# Designing a minibinder against an anti-sigma factor antagonist from an Acidobacteriota bacterium

Target: MGLQISIRESADVTILDLQGKATIGVDGDLLSVQLKKLVAKGVRKLLLNLEDVTQLDSSGISAVVGTYVSLSRQGGSLKLLCPGGRVHDVLRVIRLADFIPTFENETQALASFRPQGYAAKP

Starting binder: PGGIVEEAEEEAERIMEEEEDGHKAAKKLIDLFYNKLMRLDRLKEEGEDEEEVDRAEDRVEKLFHRFMQMAIDRIFEEAAEKNQ

Structure prediction before any mutation:
Amino acid sequence: MGLQISIRESADVTILDLQGKATIGVDGDLLSVQLKKLVAKGVRKLLLNLEDVTQLDSSGISAVVGTYVSLSRQGGSLKLLCPGGRVHDVLRVIRLADFIPTFENETQALASFRPQGYAAKP
Amino acid sequence: PGGIVEEAEEEAERIMEEEEDGHKAAKKLIDLFYNKLMRLDRLKEEGEDEEEVDRAEDRVEKLFHRFMQMAIDRIFEEAAEKNQ
């Protein structure tokens, strides 16, 4: 069993809970297709939950970064949620957080999409 | 739009040749491909043939995937060398 994708929503943020392998081949194609569908539907705030991803190679990482670039040029945002799990060290090694905002806590990740009331955020 | 694809490939090759650090190469590739995709968006807005622009976007995205994989593989290789 390769990659499973579950979709949740919290306000205007779409959350993808990924389970299994995000690697080259059918599993990577499934992720790419799903991400393209969401963007085409007008999703602009996207949170990828990597907690239950068991394997992530350069192909899977490239697909995620490519989506980050696509959303960015359309005025949207892609962010990562990795509270822990098997790929946490992979993300640290490549320093993915330097490219894509990455959070270990879902509440913090969701809050980052929504300014707090009237707080200044220049 | 085919000129933008050729530029993207040449510039990505240069990044991979000149930038030994895989992480820095990845950063430069992201900036490069973001800018090329933005130029293609502008051509479509200016009335360029949408099918021709769409084909160029596909080619740029495939180039990005290929070069980004190379940069990330370099990062993994660098990390493995440090752990040995």
């Amino acid at each position: 069993m390769g990659l499973q994708i579950s979709i949740r929503e919290s306000a205007d943020v779409t959350i993808l809970d990924l389970q299994g392998k995000a690697t080259i081949g059918v599993d990577g194609d499934l992720l790419s297709v799903q991400l393209k569908k969401l963007v085409a539907k007008g999703v602009r705030k996207l949170l990828l939950n990597l907690e239950d991803v068991t394997q992530l190679d350069s192909s899977g990482i490239s697909a995620v970064v490519g989506t980050y670039v696509s959303l960015s040029r359309q005025g949207g945002s892609l962010k990562l949620l990795c509270p822990g799990g098997r790929v946490h060290d992979v993300l640290r090694v490549i320093r993915l957080a330097d490219f894509i905002p990455t959070f270990e806590n879902e509440t913090q990740a969701l809050a980052s999409f929504r300014p707090q009331g009237y707080a200044a955020k220049p | 739009p085919g000129g933008i694809v050729e530029e993207a490939e040449e510039e990505a090759e240069r990044i991979m040749e000149e930038e030994e650090d895989g992480h820095k190469a990845a950063k430069k590739l992201i900036d490069l491909f973001y800018n090329k995709l933005m130029r293609l968006d502008r051509l479509k807005e200016e009335g360029e043939d949408e099918e021709e622009v769409d084909r160029a976007e596909d080619r740029v995205e495939k180039l990005f995937h290929r070069f980004m994989q190379m940069a990330i593989d370099r990062i993994f290789e660098e990390a493995a060398e440090k752990n040995q």

All structures and outcomes here are model predictions, and none has been checked by experiment.

## The surface around target R73 and the patch at I94

Binder L37, in helix 2, rests against target R73. What does the mutation L37F do? It underperforms badly in silico. The ring reaches target V69 as well as R73, but binder H65 loses target S59, suggesting that the extra bulk shifts the fit.

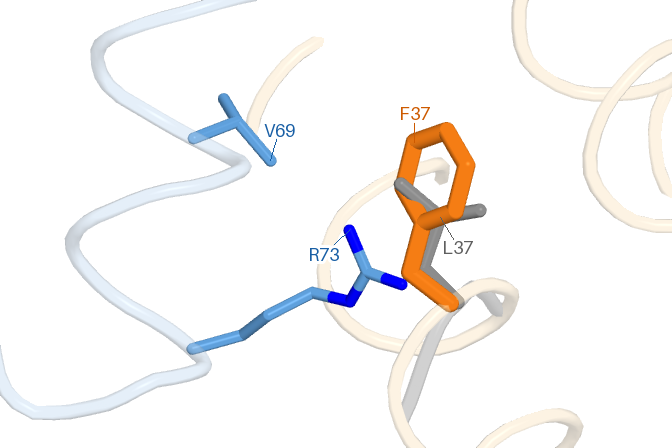
L37F beside target V69 and R73, with the old side chain gray, the new one orange and target residues blue. In every panel, a dashed line is a polar contact in that particular model; only those that persist from model to model count as bonds in the text.

Binder F76, in helix 3, sits against target I61, V90, V93 and I94. How does F76H fare? It is far less likely to bind, by the model, which finds no reliable pose. A polar ring probably suits this hydrophobic patch poorly.

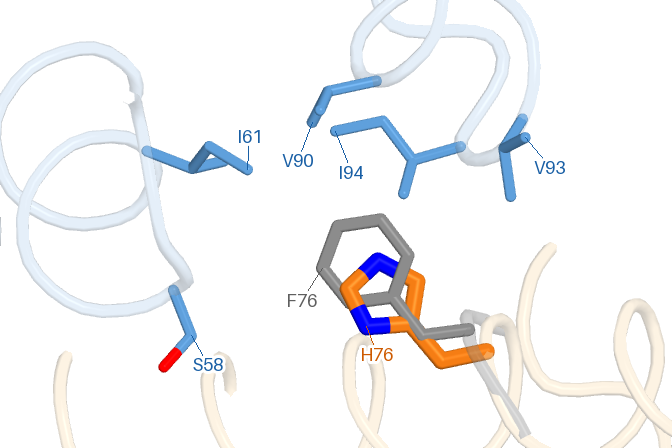
F76H with target I61, V90, V93 and I94.

Binder E57, in helix 3, only grazes target R73. What follows from E57W? The variant is far inferior by the score and cannot be placed with confidence. So light a contact explains little, though losing a negative charge near arginine or adding bulk could matter.

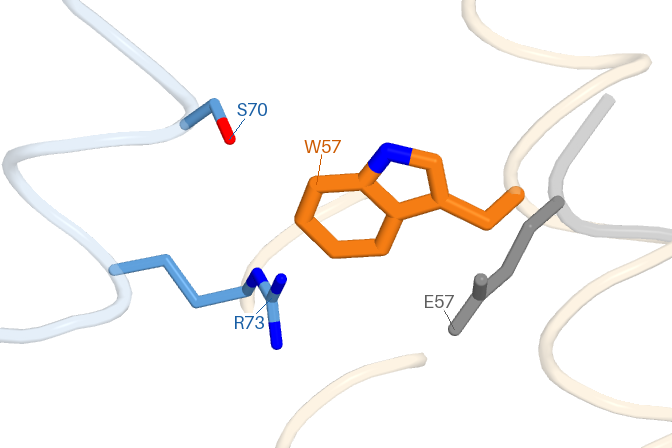
E57W with target S70 and R73.

Binder Y34 lies against target V69, S72 and R73, binder M68 against S62, and binder I72 against S58 and I61. What happens with Y34F, M68F and I72Q together? They are predicted to destabilize the complex severely, leaving its arrangement uncertain. Putting a polar amide beside target I61 may hurt, but this round cannot separate the mutations.

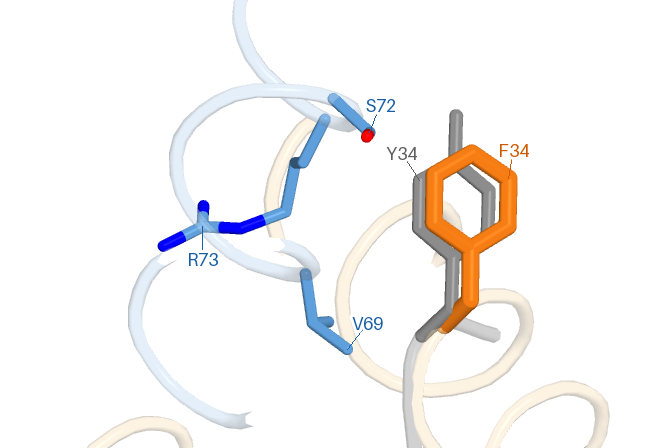
Y34F with target V69, S72 and R73.

## The serines facing helix 3

Binder D73 forms a hydrogen bond with target S58. What is the effect of D73L? It greatly underperforms in silico. Leucine still touches S58 but cannot accept a bond from its hydroxyl, which is the likely cost.

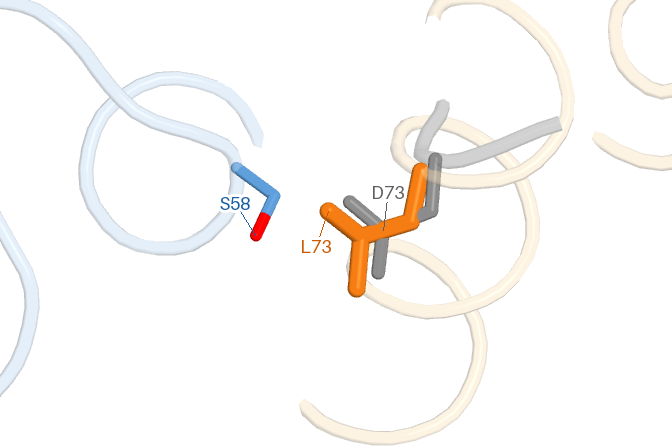
D73L with target S58.

Binder H65 leans on target S59 and S62. How does H65A compare? It is superior by the score and becomes the working design. A65 makes a hydrogen bond to S62 that involves backbone, so a small side chain may let the helix settle closer.

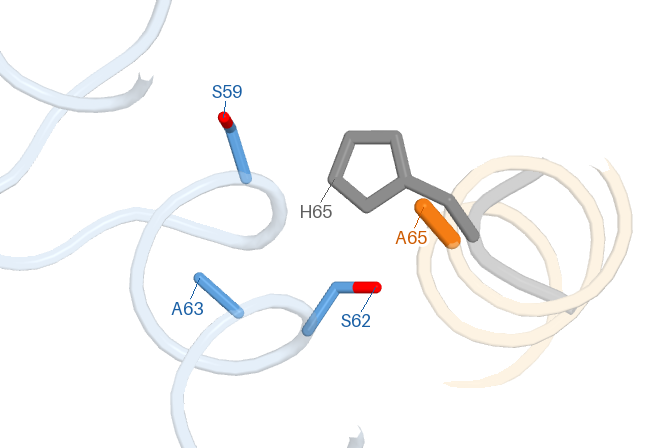
H65A with target S59, S62 and A63.

In the new working design, binder D41 and E57 both form salt bridges with target R73, while binder A65 bonds to S62. What do D41R, E57K and A65K do together? The model finds binding much less likely and offers no dependable pose. Positive charges replacing the acids plausibly repel R73, although A65K may contribute too.

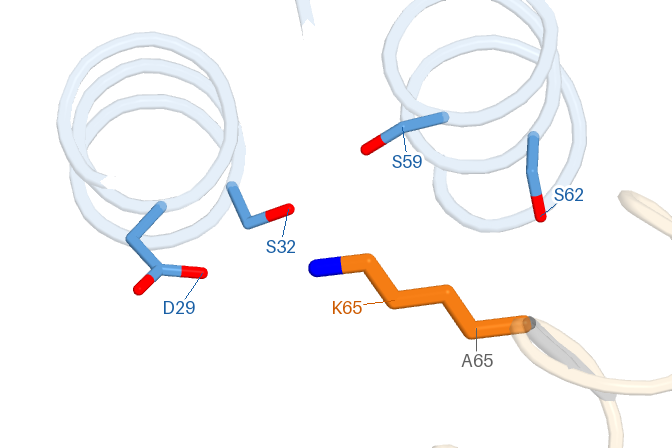
A65K laid onto the earlier design's pose, with target D29, S32, S59 and S62.

## The middle of the target's helical face

Binder M38 contacts target R73, binder F64 covers V65, G66 and V69, and binder D73 bonds to S58. Where do M38A, F64Y and D73G lead? The result is far inferior by the score. A38 hardly reaches R73, and G73 has no lasting target contact. Y64 bonds to the backbone of target G66 but loses V69. The missing S58 bond echoes D73L, though any of these losses could matter.

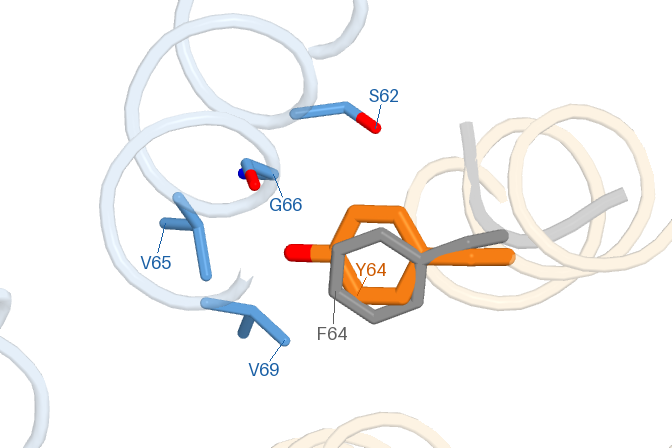
F64Y with target S62, V65, G66 and V69.

Binder M68 now touches both target S62 and V65. How does M68L perform? It underperforms the working design in silico. Leucine keeps both partners and binder F76 gains target S58, but binder E61 loses its salt bridge to target K36, and binder F64 loses V65. The branched side chain may nudge helix 3 out of position.

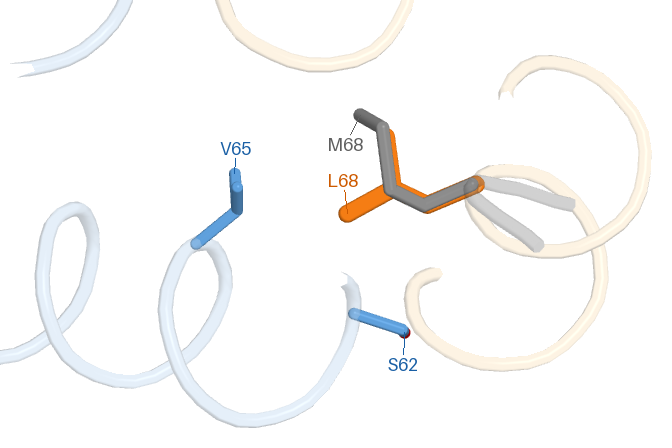
M68L with target S62 and V65.

## Target F99 and the neighboring surface

Binder H23, in helix 2, hydrogen-bonds to target R95 and D98 and rests against them and F99. What comes of H23D? It is predicted to destabilize the complex greatly, and no trustworthy pose emerges. Aspartate might suit R95, but it lacks the ring and could repel D98.

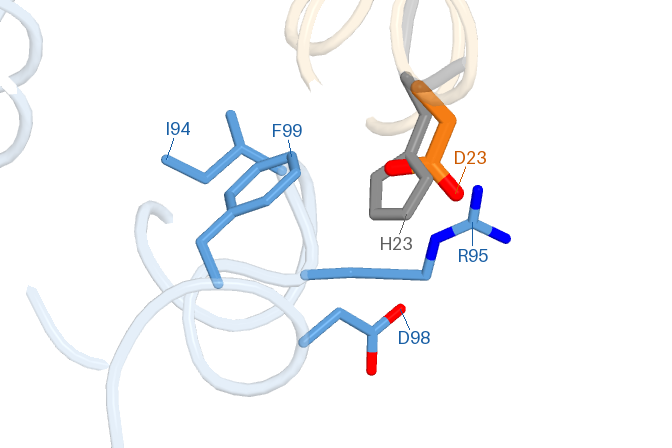
H23D laid onto the earlier design's pose, with target I94, R95, D98 and F99.

Binder D41 pairs with target R73, binder F64 spans V65, G66 and V69, and binder M68 meets S62 and V65. What about D41A, F64V and M68K? This variant is far less likely to bind, by the model, and its placement is unresolved. Removing an acid, shrinking a hydrophobic side chain and putting charge beside target V65 are all plausible causes.

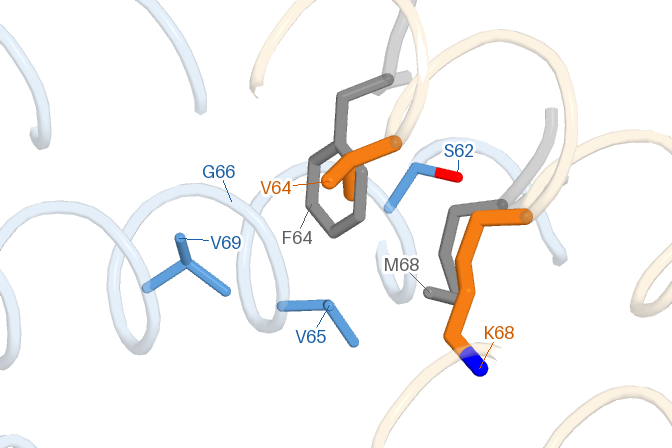
F64V and M68K with target S62, V65, G66 and V69.

Binder H23 bonds to target R95 and D98, binder I30 touches V65 and F99, and binder A79 just brushes V93. How do H23K, I30L and A79L fare? They underperform heavily in silico, without a convincing pose. Lysine could repel R95, or either leucine could fit poorly, but no single cause is isolated.

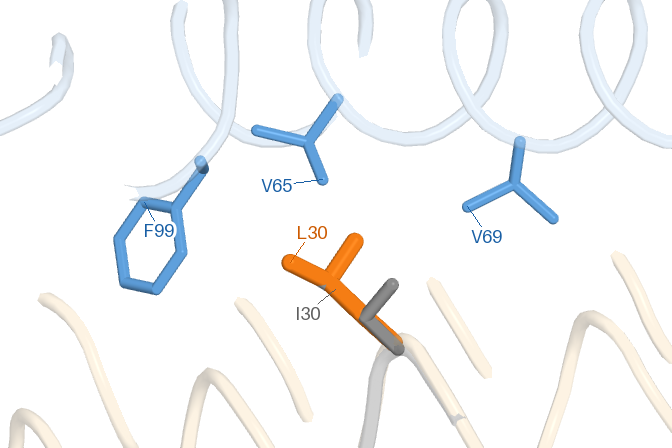
I30L laid onto the earlier design's pose, with target V65, V69 and F99.

Binder L37 and D41 meet target R73, and binder F64 lies over V65, G66 and V69. What results from L37I, D41G and F64Y? The combination is much inferior by the score, with no secure docking. Glycine removes a salt bridge and may loosen helix 2, while tyrosine brings a hydroxyl to a largely nonpolar surface. Their shares are unknown.

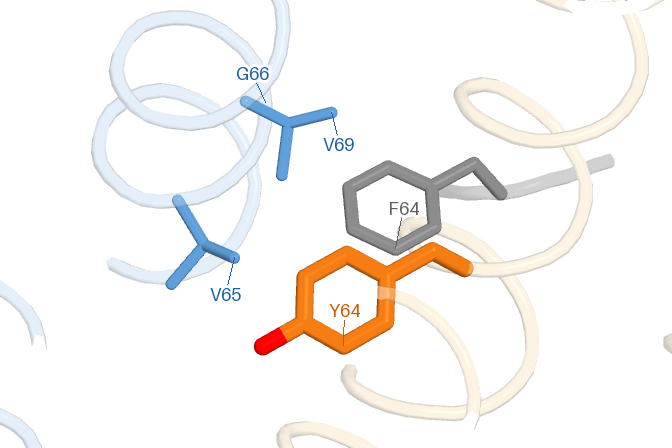
F64Y with target V65, G66 and V69.

Binder H23 contacts target R95, D98 and F99, binder L37 contacts R73, and binder F76 covers the I94 patch. What do H23Y, L37V and F76M produce? Binding becomes far less likely, by the model, which cannot settle on a pose. Tyrosine may be too large to reproduce histidine's hydrogen bonds, but the other mutations confound that reading.

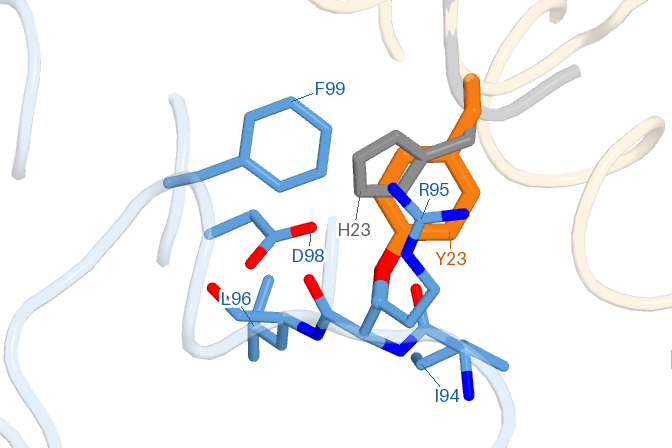
H23Y with target I94, R95, D98 and F99.

Binder I30 bridges target V65 and F99. What does I30L do alone? It is predicted to destabilize the complex sharply. Leucine keeps F99 but loses V65, so isoleucine's branching near the backbone appears to matter. This mutation could be enough to explain the earlier result with H23K and A79L.

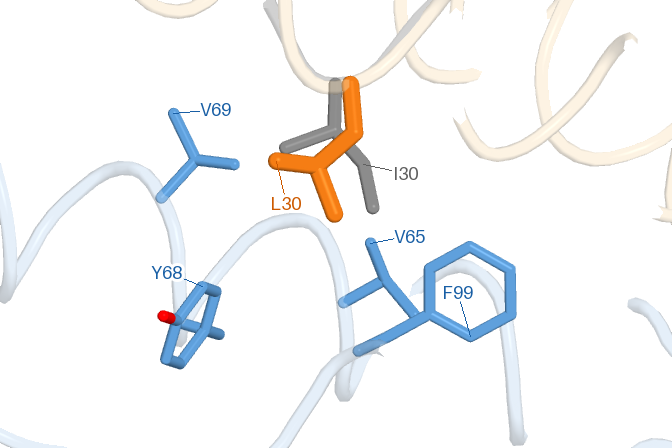
I30L with target V65, Y68, V69 and F99.

## Along both binder helices

Binder Y34 lies across target V69, S72 and R73, binder L37 touches R73, and binder I75 touches I94. How do Y34I, L37N and I75V compare? They underperform by a wide margin in silico, and the pose is uncertain. The smaller side chains at 34 and 75 may leave gaps, though neither is tested alone.

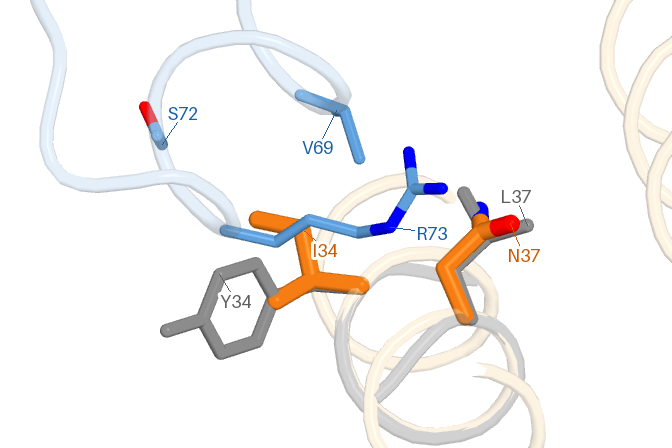
Y34I and L37N laid onto the earlier design's pose, with target V69, S72 and R73.

Binder A26 touches target F99, binder M68 touches S62 and V65, and binder Q69 touches S58 and S59. What is the effect of A26F, M68F and Q69M? The trio outperforms the working design in silico and replaces it. F26 adds target V65, while F68 and M69 keep their predecessors' partners. Binder F33 gains target G66. Binder H23 leaves target D98 and F99, touching I94 and bonding to the backbone of V93. Fuller hydrophobic packing around V65 may explain the gain, but the credit belongs to the set.

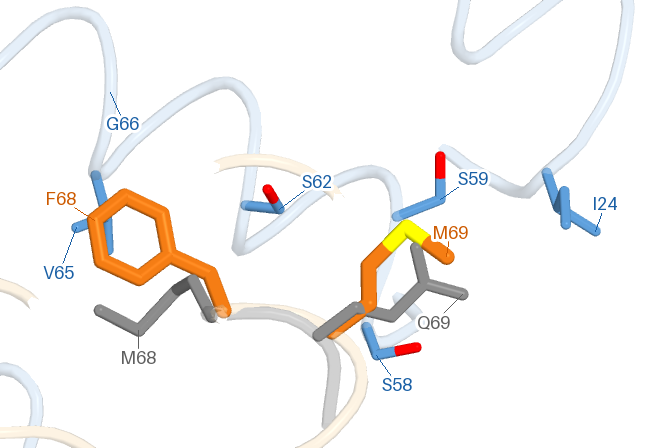
Q69M and M68F with target S58, S59, S62 and V65.

Binder L37 still rests on target R73. What does L37G change? The variant is about level by the score, so the working design stays. Glycine scarcely contacts R73, suggesting that leucine's packing contributes little here.

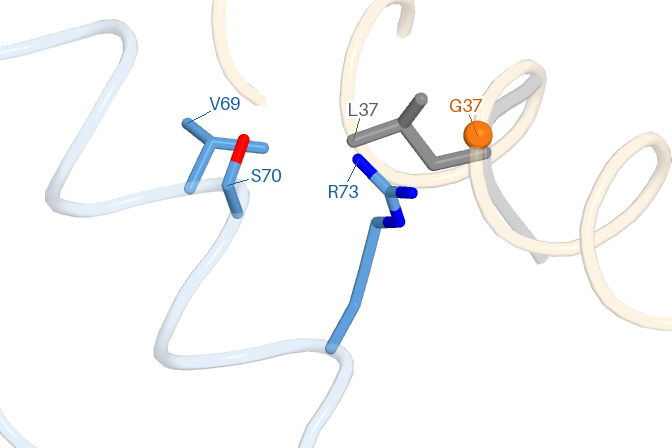
L37G with target V69, S70 and R73.

Binder L37 touches target R73, binder A65 bonds to S62, and binder F76 covers I61, V90, V93 and I94. What happens with L37G, A65H and F76L? The variant is more likely to bind, by the model, and becomes the working design. G37 again only skims R73. H65 touches target S59 and S62, keeping the backbone-mediated bond and adding further hydrogen bonding to S62. L76 retains only V93 and I94, while binder F26 gains target L96.

Since L37G alone changes little, the gain probably involves A65H, F76L or their interplay with it. Alanine beat histidine at 65 earlier, so the preference there may depend on the surrounding residues.

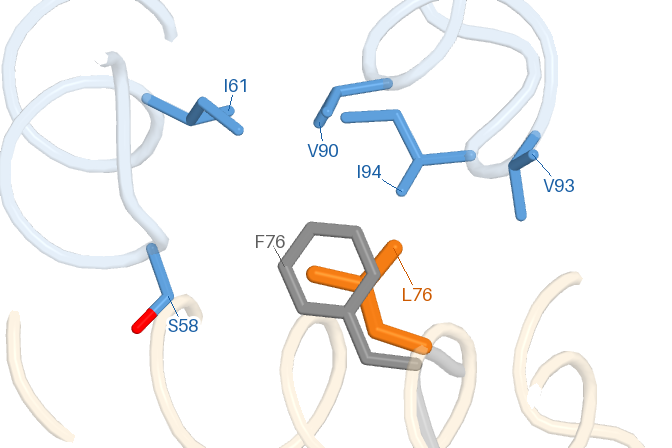
F76L with target I61, V90, V93 and I94.

## What this target wants

The best design carries A26F, L37G, M68F, Q69M and F76L, with H65 restored. It is far superior to the start by the score, and its interface is predicted with confidence.

Final binder: PGGIVEEAEEEAERIMEEEEDGHKAFKKLIDLFYNKGMRLDRLKEEGEDEEEVDRAEDRVEKLFHRFFMMAIDRILEEAAEKNQ

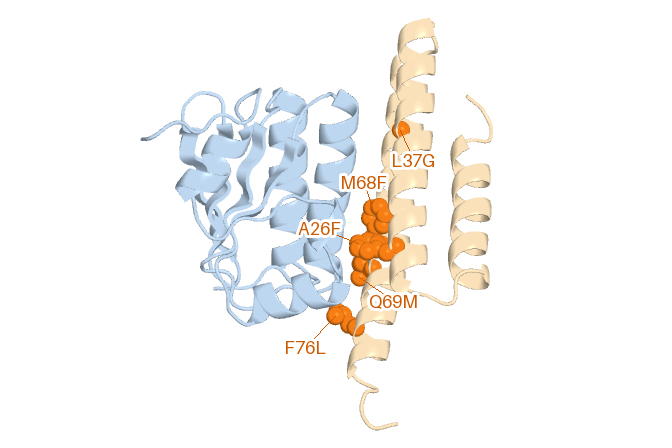
The final complex, with the target pale blue, the binder pale orange and side chains that differ from the start as orange spheres.

The predictions favor hydrophobic coverage of target V65, V69, L96 and F99, supplied by binder F26, I30, F33, Y34 and F68, with isoleucine preferred to leucine at 30. Nonpolar binder I72, I75 and L76 cover target I61, V93 and I94.

Around this core, they favor precise polar partners: binder H23 at the backbone of target V93, binder D73 at S58, and alanine or histidine at binder 65, depending on context, against S62. Acids suit the target's positive charges, with binder D41 and E57 facing R73, and binder D58 and E61 facing K36.

The model disfavors bulky rings at binder 37 and 57, aspartate at 23, leucine at 68 or 73, and histidine at 76. Positive charges facing target R73 also look best avoided, although that evidence comes only from combined mutations.